The target is an FMN-binding protein from Eubacteriales. The site combines an exposed strand, roughly from its fifth to its thirteenth residue, with the C-terminal helix and a neighboring strand and loop.

Target sequence: MRGAYSIVKVEIKDGKIAQAEFLQYNADGTLKDENYGKESGDENYQKAQNALKSSEQYTKKLVETQNVDKVDAVSGATSSWNQFKEAAKNALAKAKK

Starting 63-residue minibinder: SDEALSMKFWEDGKLVVMTIGGFSREELKERVEKMEKKKGDSSSSRRAYRILKEFLKELEKEQ

Structure prediction before any mutation:
């Protein structure tokens, strides 16, 4: 947990969000991928993978709605929703400067 | 500062903005130094290092 971080990338064309990425990294710097949660037992591994897969919806919702405030949390991925929302708002604010 | 770690650049007709969540400026510097001493072998570790190093470089230009 300490040292974990995320990167939100937003591409803007013609005043609209054309694409977004949400990259989530473990504290050791590796990307959270199919190994995320694997050593925590089958139930916890499934929860971790479901959370990760669910959090991948946030970029799609951002592009579809064009509005961070319309991207709702997904069950099991509320922590990543908070991280995504804050990072996305900051990215869009940076774009306007 | 409390300002998010962000950078923007123009690429292929698009404005690209990247923001790091979870780090302060001090934590970014410490993480890059740590990664320089213990380089990971995976491609994701090397990409993460390059991205963070670019953020650090951009932050230093804004001073």

All structures here, and every verdict on binding, are computed rather than measured. The binder's second strand pairs with the target's exposed strand. Each candidate adds binder mutations to the current lead, initially the starting design.

Candidate 1 is L15H+R31N. L15, on the pairing strand, shares a backbone hydrogen bond with target I12 and touches A95, while R31, in the first helix, bonds to the target backbone at G3 and A27. Introduced into the current lead, the pair produces a predicted loss in binding. No reliable pose emerges, so contacts cannot explain it.

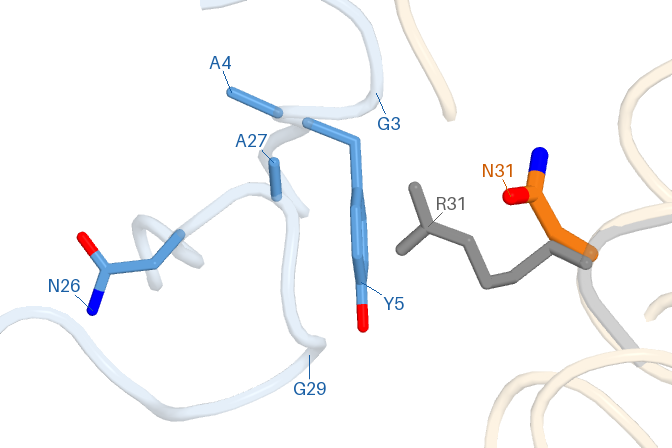
R31N overlaid on the earlier pose near target G3, Y5 and A27, with the old side chain gray, the new one orange and target residues blue. Throughout, dashed lines are the polar contacts of just the one model drawn; the text goes by what most predictions agree on, which may be fewer bonds.

Candidate 2, R31G+E62G, replaces that arginine and a second-helix glutamate that grazes target K94. The binder is expected to hold the target less firmly. G31 only brushes target Y5. The missing arginine bonds may be responsible, though either glycine could also loosen its helix.

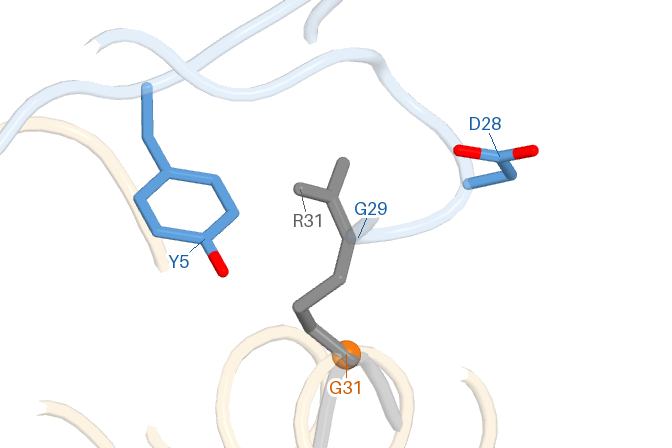
R31G near target Y5, D28 and G29, with the old binder overlaid on the new pose.

Candidate 3 is V16T+M18L, on the pairing strand, where V16 touches target K9 and E11, and M18 touches target I7 and K9. The predicted effect is unfavorable. Both replacements keep only K9, suggesting thinner packing across the strands.

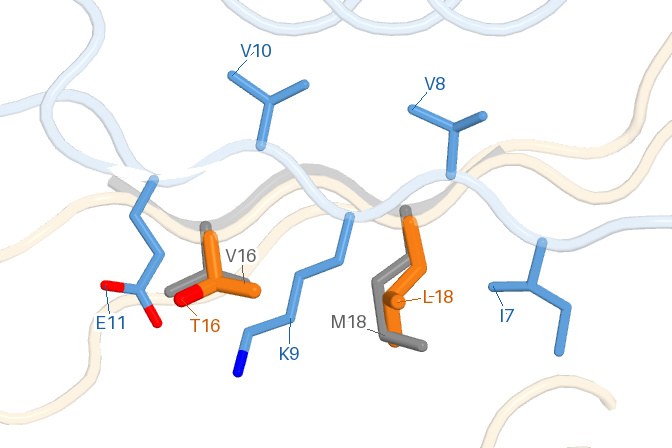
V16T+M18L beside target I7, K9 and E11.

Candidate 4 is G21V, at the end of that strand, where glycine makes a backbone bond with target S6. Modelled affinity improves greatly, and this becomes the current lead. V21 keeps the bond and reaches Q83, E86 and A87 on the target helix, while binder R47 gains a salt bridge to target E21. Valine probably fills vacant space and steadies the strand.

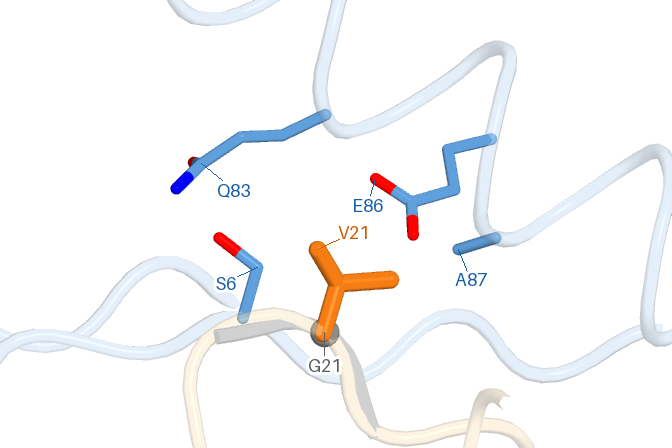
G21V with target S6, Q83, E86 and A87.

Candidate 5 is R31N alone, replacing the arginine bonded to target G3 and A27. Bearing it, the binder is predicted to bind far less strongly. N31 rests against target Y5 instead, apparently too short to bond to those loops.

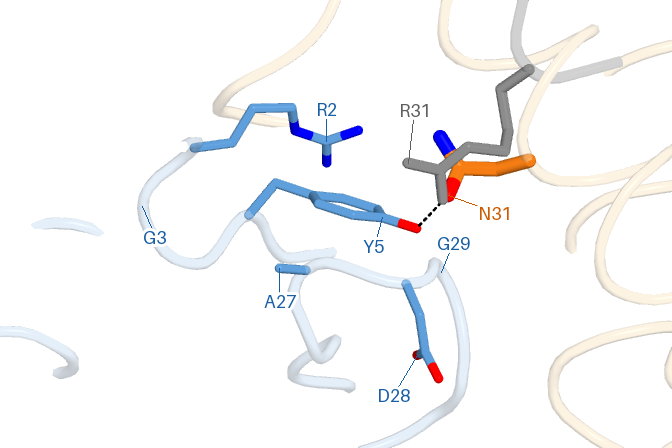
R31N with target G3, Y5 and A27.

Candidate 6 is K8E+F23I. K8, on the first strand, touches target K94 and bonds to the backbone of K94 and K97; the binder's loop residue F23 contacts target G3 and Y5. Compared with the current lead, it shows a computed gain in affinity, and both mutations carry forward. E8 still touches K94, I23 keeps Y5, and binder I20 and F55 now meet target I7. That packing, or an acid near the target's lysines, could explain the gain.

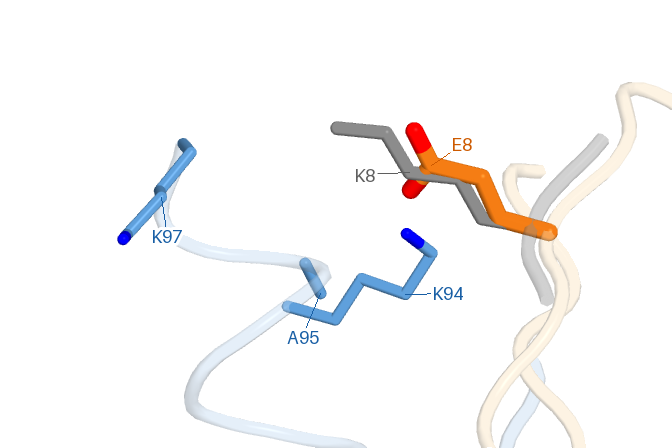
K8E beside target K94, A95 and K97.

Candidate 7, V16I+R31N, changes the valine on target K9 and the arginine bonded to target G3 and A27. It produces a large predicted loss in binding. I16 touches target K9 and E11, but N31 merely skims the target. R31N is the likelier cause, given its effect alone.

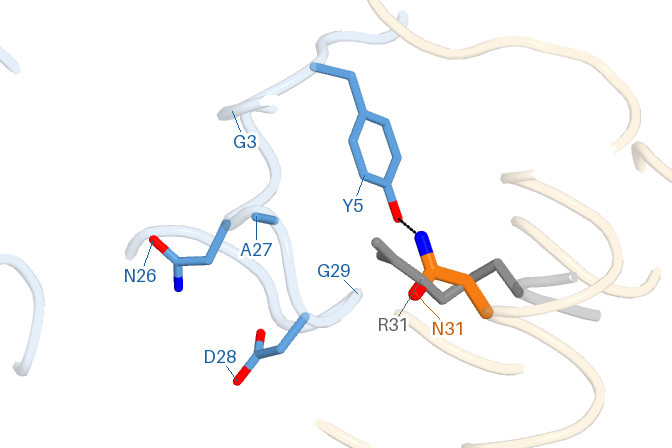
R31N among target Y5, A27, D28 and G29.

Candidate 8 is I51T, at a second-helix residue lightly touching target I7 and L23. With it, the modelled hold is far less firm. T51 still grazes I7, but the bridge from binder R47 to target E21 disappears. A smaller, polar residue may disturb how this helix sits.

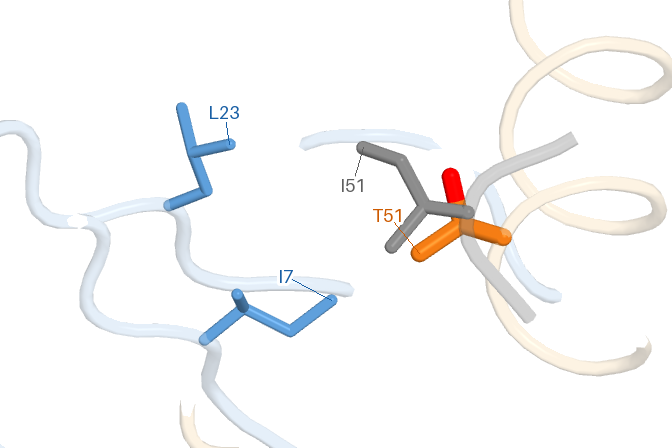
I51T near target I7 and L23.

Candidate 9 is A4Q, in a binder loop resting on target N90. The computed effect is unfavorable. Q4 hydrogen-bonds to target E86, but binder S6 and E8 lose target K94, and binder V17 loses target A95. The new bond seems not to repay the lost packing.

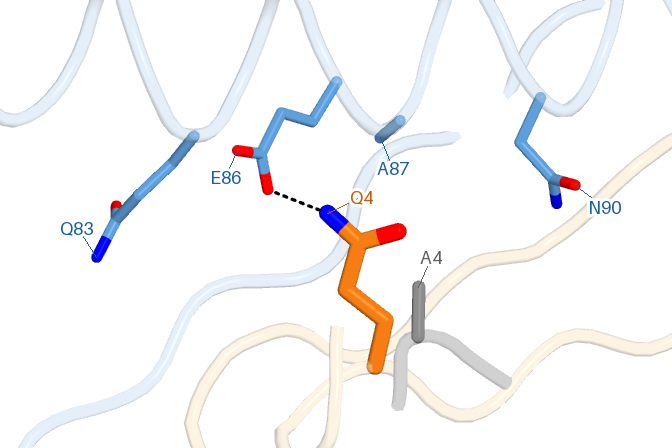
A4Q with target E86 and N90.

Candidate 10 is V17F. This pairing-strand valine has a backbone bond to target V10 and lies against A91, K94 and A95. Predicted affinity holds about steady, and the current lead stays. F17 keeps those contacts and adds target I12, but binder L15 loses its backbone bond there, so the changes may cancel.

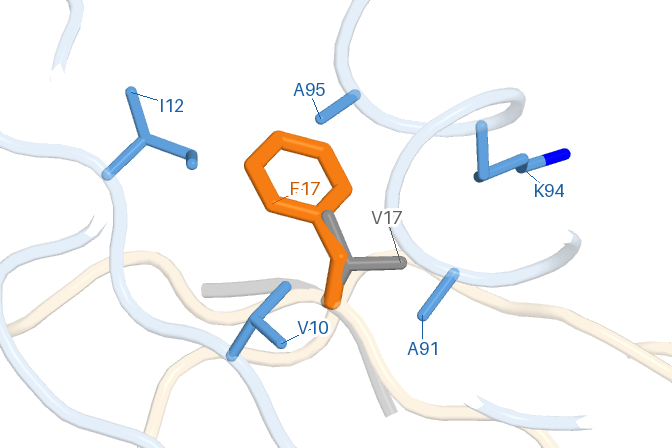
V17F among target V10, I12, A91, K94 and A95.

Candidate 11, E8Q, neutralizes the glutamate touching target K94. The binder is expected to bind with roughly unchanged strength, so E8 stays. Q8 makes the same contact, suggesting that a negative charge matters little here.

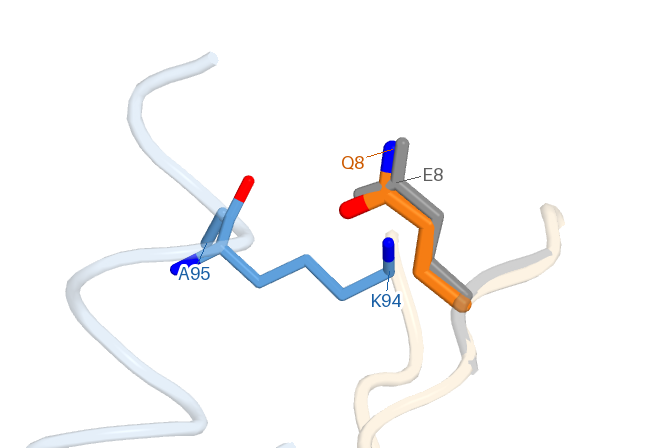
E8Q beside target K94 and A95.

Candidate 12 is E11K+S44K. Binder E11, on the first strand, sits near the target's own E11, and S44, in the second helix, grazes target L31. Against the current lead, it shows a large loss of modelled affinity. K11 finds no stable partner, K44 still only grazes L31, and packing on target Y5, S6 and I7 thins. Removing a like-charge pairing sounds helpful, and the local contacts do not explain the drop.

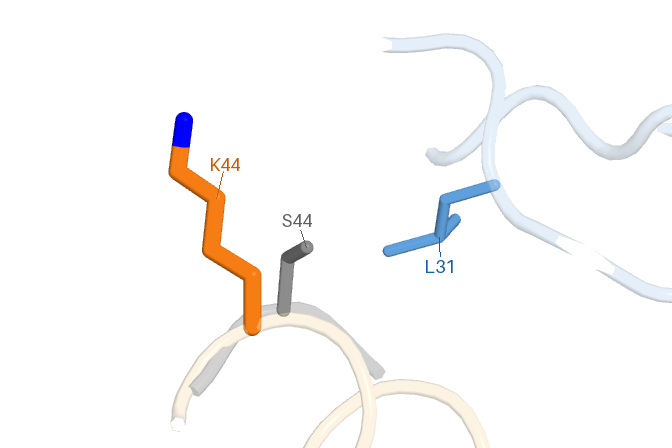
S44K near target L31, with the old binder overlaid on the new pose.

Candidate 13 is S6P+V17M. Binder S6, on the first strand, touches target K94, and binder V17 lies against target A91, K94 and A95. The pair produces a steep predicted loss in binding. Both positions keep their contacts, leaving the cause unclear. Proline, lacking a backbone NH, may disrupt the binder's sheet, but methionine cannot be ruled out.

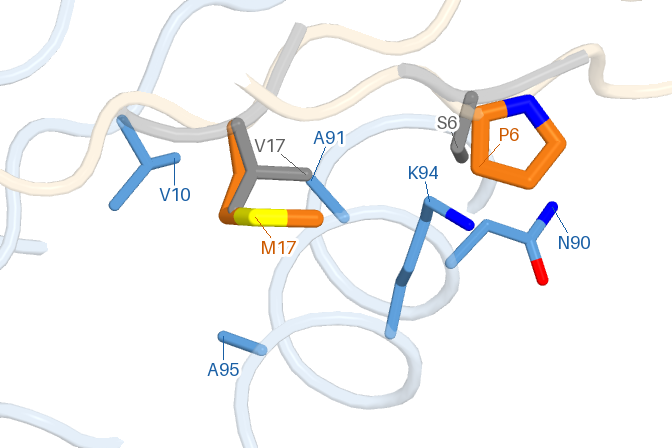
S6P+V17M with target V10, A91, K94 and A95.

Candidate 14 is L15I+I20F, on the pairing strand. L15 bonds to target I12, and I20 covers target Y5 and I7. The binder is predicted to hold on much less firmly. I15 now bonds to target V10 and takes up the helix contacts typical of binder V17, while F20 keeps only Y5. This suggests the strand has slipped out of register.

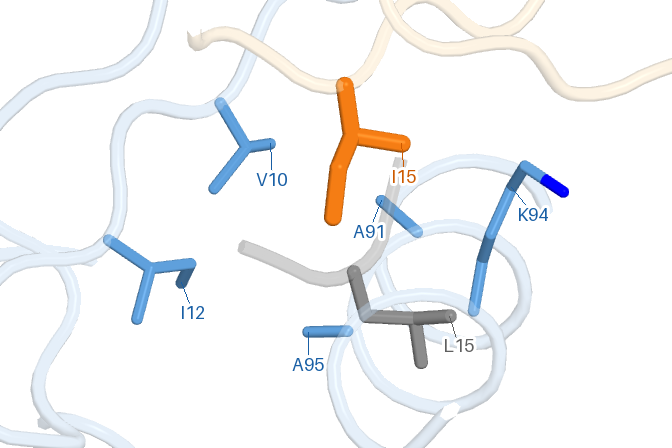
L15I near target V10, I12 and A95, with the old binder overlaid on the new pose.

Candidate 15 is L15H+E27L. L15 contacts target I12 and A95, while E27, in the first helix, brushes target M1, R2 and G3. The predicted effect is favorable, making this the current lead. H15 preserves leucine's contacts and L27 grazes G3. Binder T19 gains packing on target A91, as does binder R31 on target G29, perhaps reflecting closer seating. Neither mutation can be credited alone, but histidine's acceptance here points toward R31N as the trouble in candidate 1.

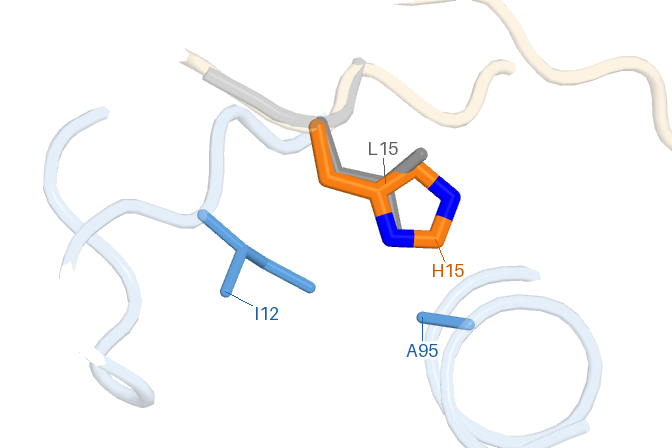
L15H beside target I12 and A95.

Candidate 16, V17E+R47E, changes the valine against the target helix and the second-helix arginine bridging to target E21. Computed affinity declines sharply. E17 keeps its backbone bond and target K94 but loses A91 and A95, and E47 has no lasting contact. A carboxylate probably suits neither the alanine patch nor the neighborhood of E21.

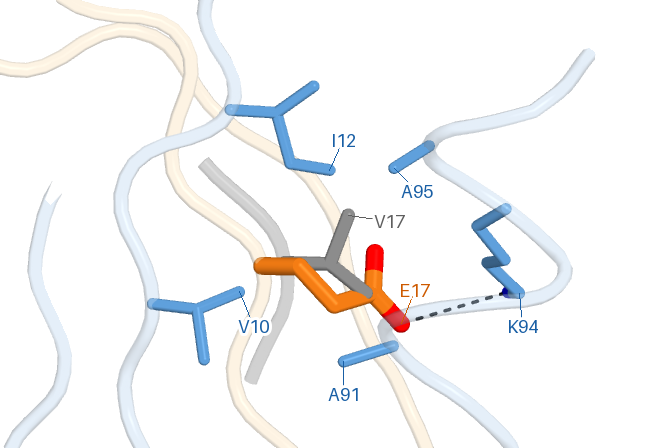
V17E among target V10, A91, K94 and A95.

The best design overall is candidate 15, carrying K8E+L15H+G21V+F23I+E27L. It has a confidently modelled interface and is predicted to bind far better than the start.

Final sequence: SDEALSMEFWEDGKHVVMTIVGISRELLKERVEKMEKKKGDSSSSRRAYRILKEFLKELEKEQ

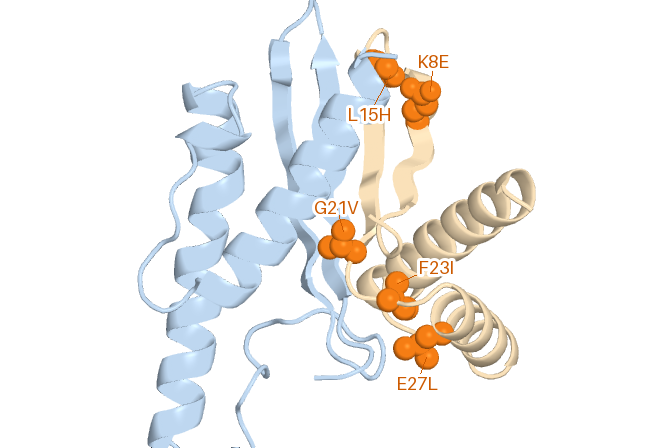
The final complex, with the target pale blue, the binder pale orange and side chains changed from the start as orange spheres.

The predictions favor a binder strand held in register, with positions 15, 17, 19 and 21 backbone-bonded to target I12, V10, V8 and S6. Toward the target helix, they favor nonpolar side chains at 17 and 21: valine at 21 is the clearest single gain, and valine or phenylalanine serves at 17. Leucine or histidine fits 15, alanine beats glutamine at 4, and glutamate or glutamine suits 8.

On the other face, they favor hydrophobic cover of target Y5, I7 and K9 by binder V16, M18, I20, I23, L52 and F55, with isoleucine retained at 51. Arginine at 31 reaches the target's loop backbone, and arginine at 47 appears useful opposite target E21. Avoid shortening 31 or making 51 polar and, on the weaker evidence of paired mutations, be wary of acids at 17 and 47 or proline in the first strand.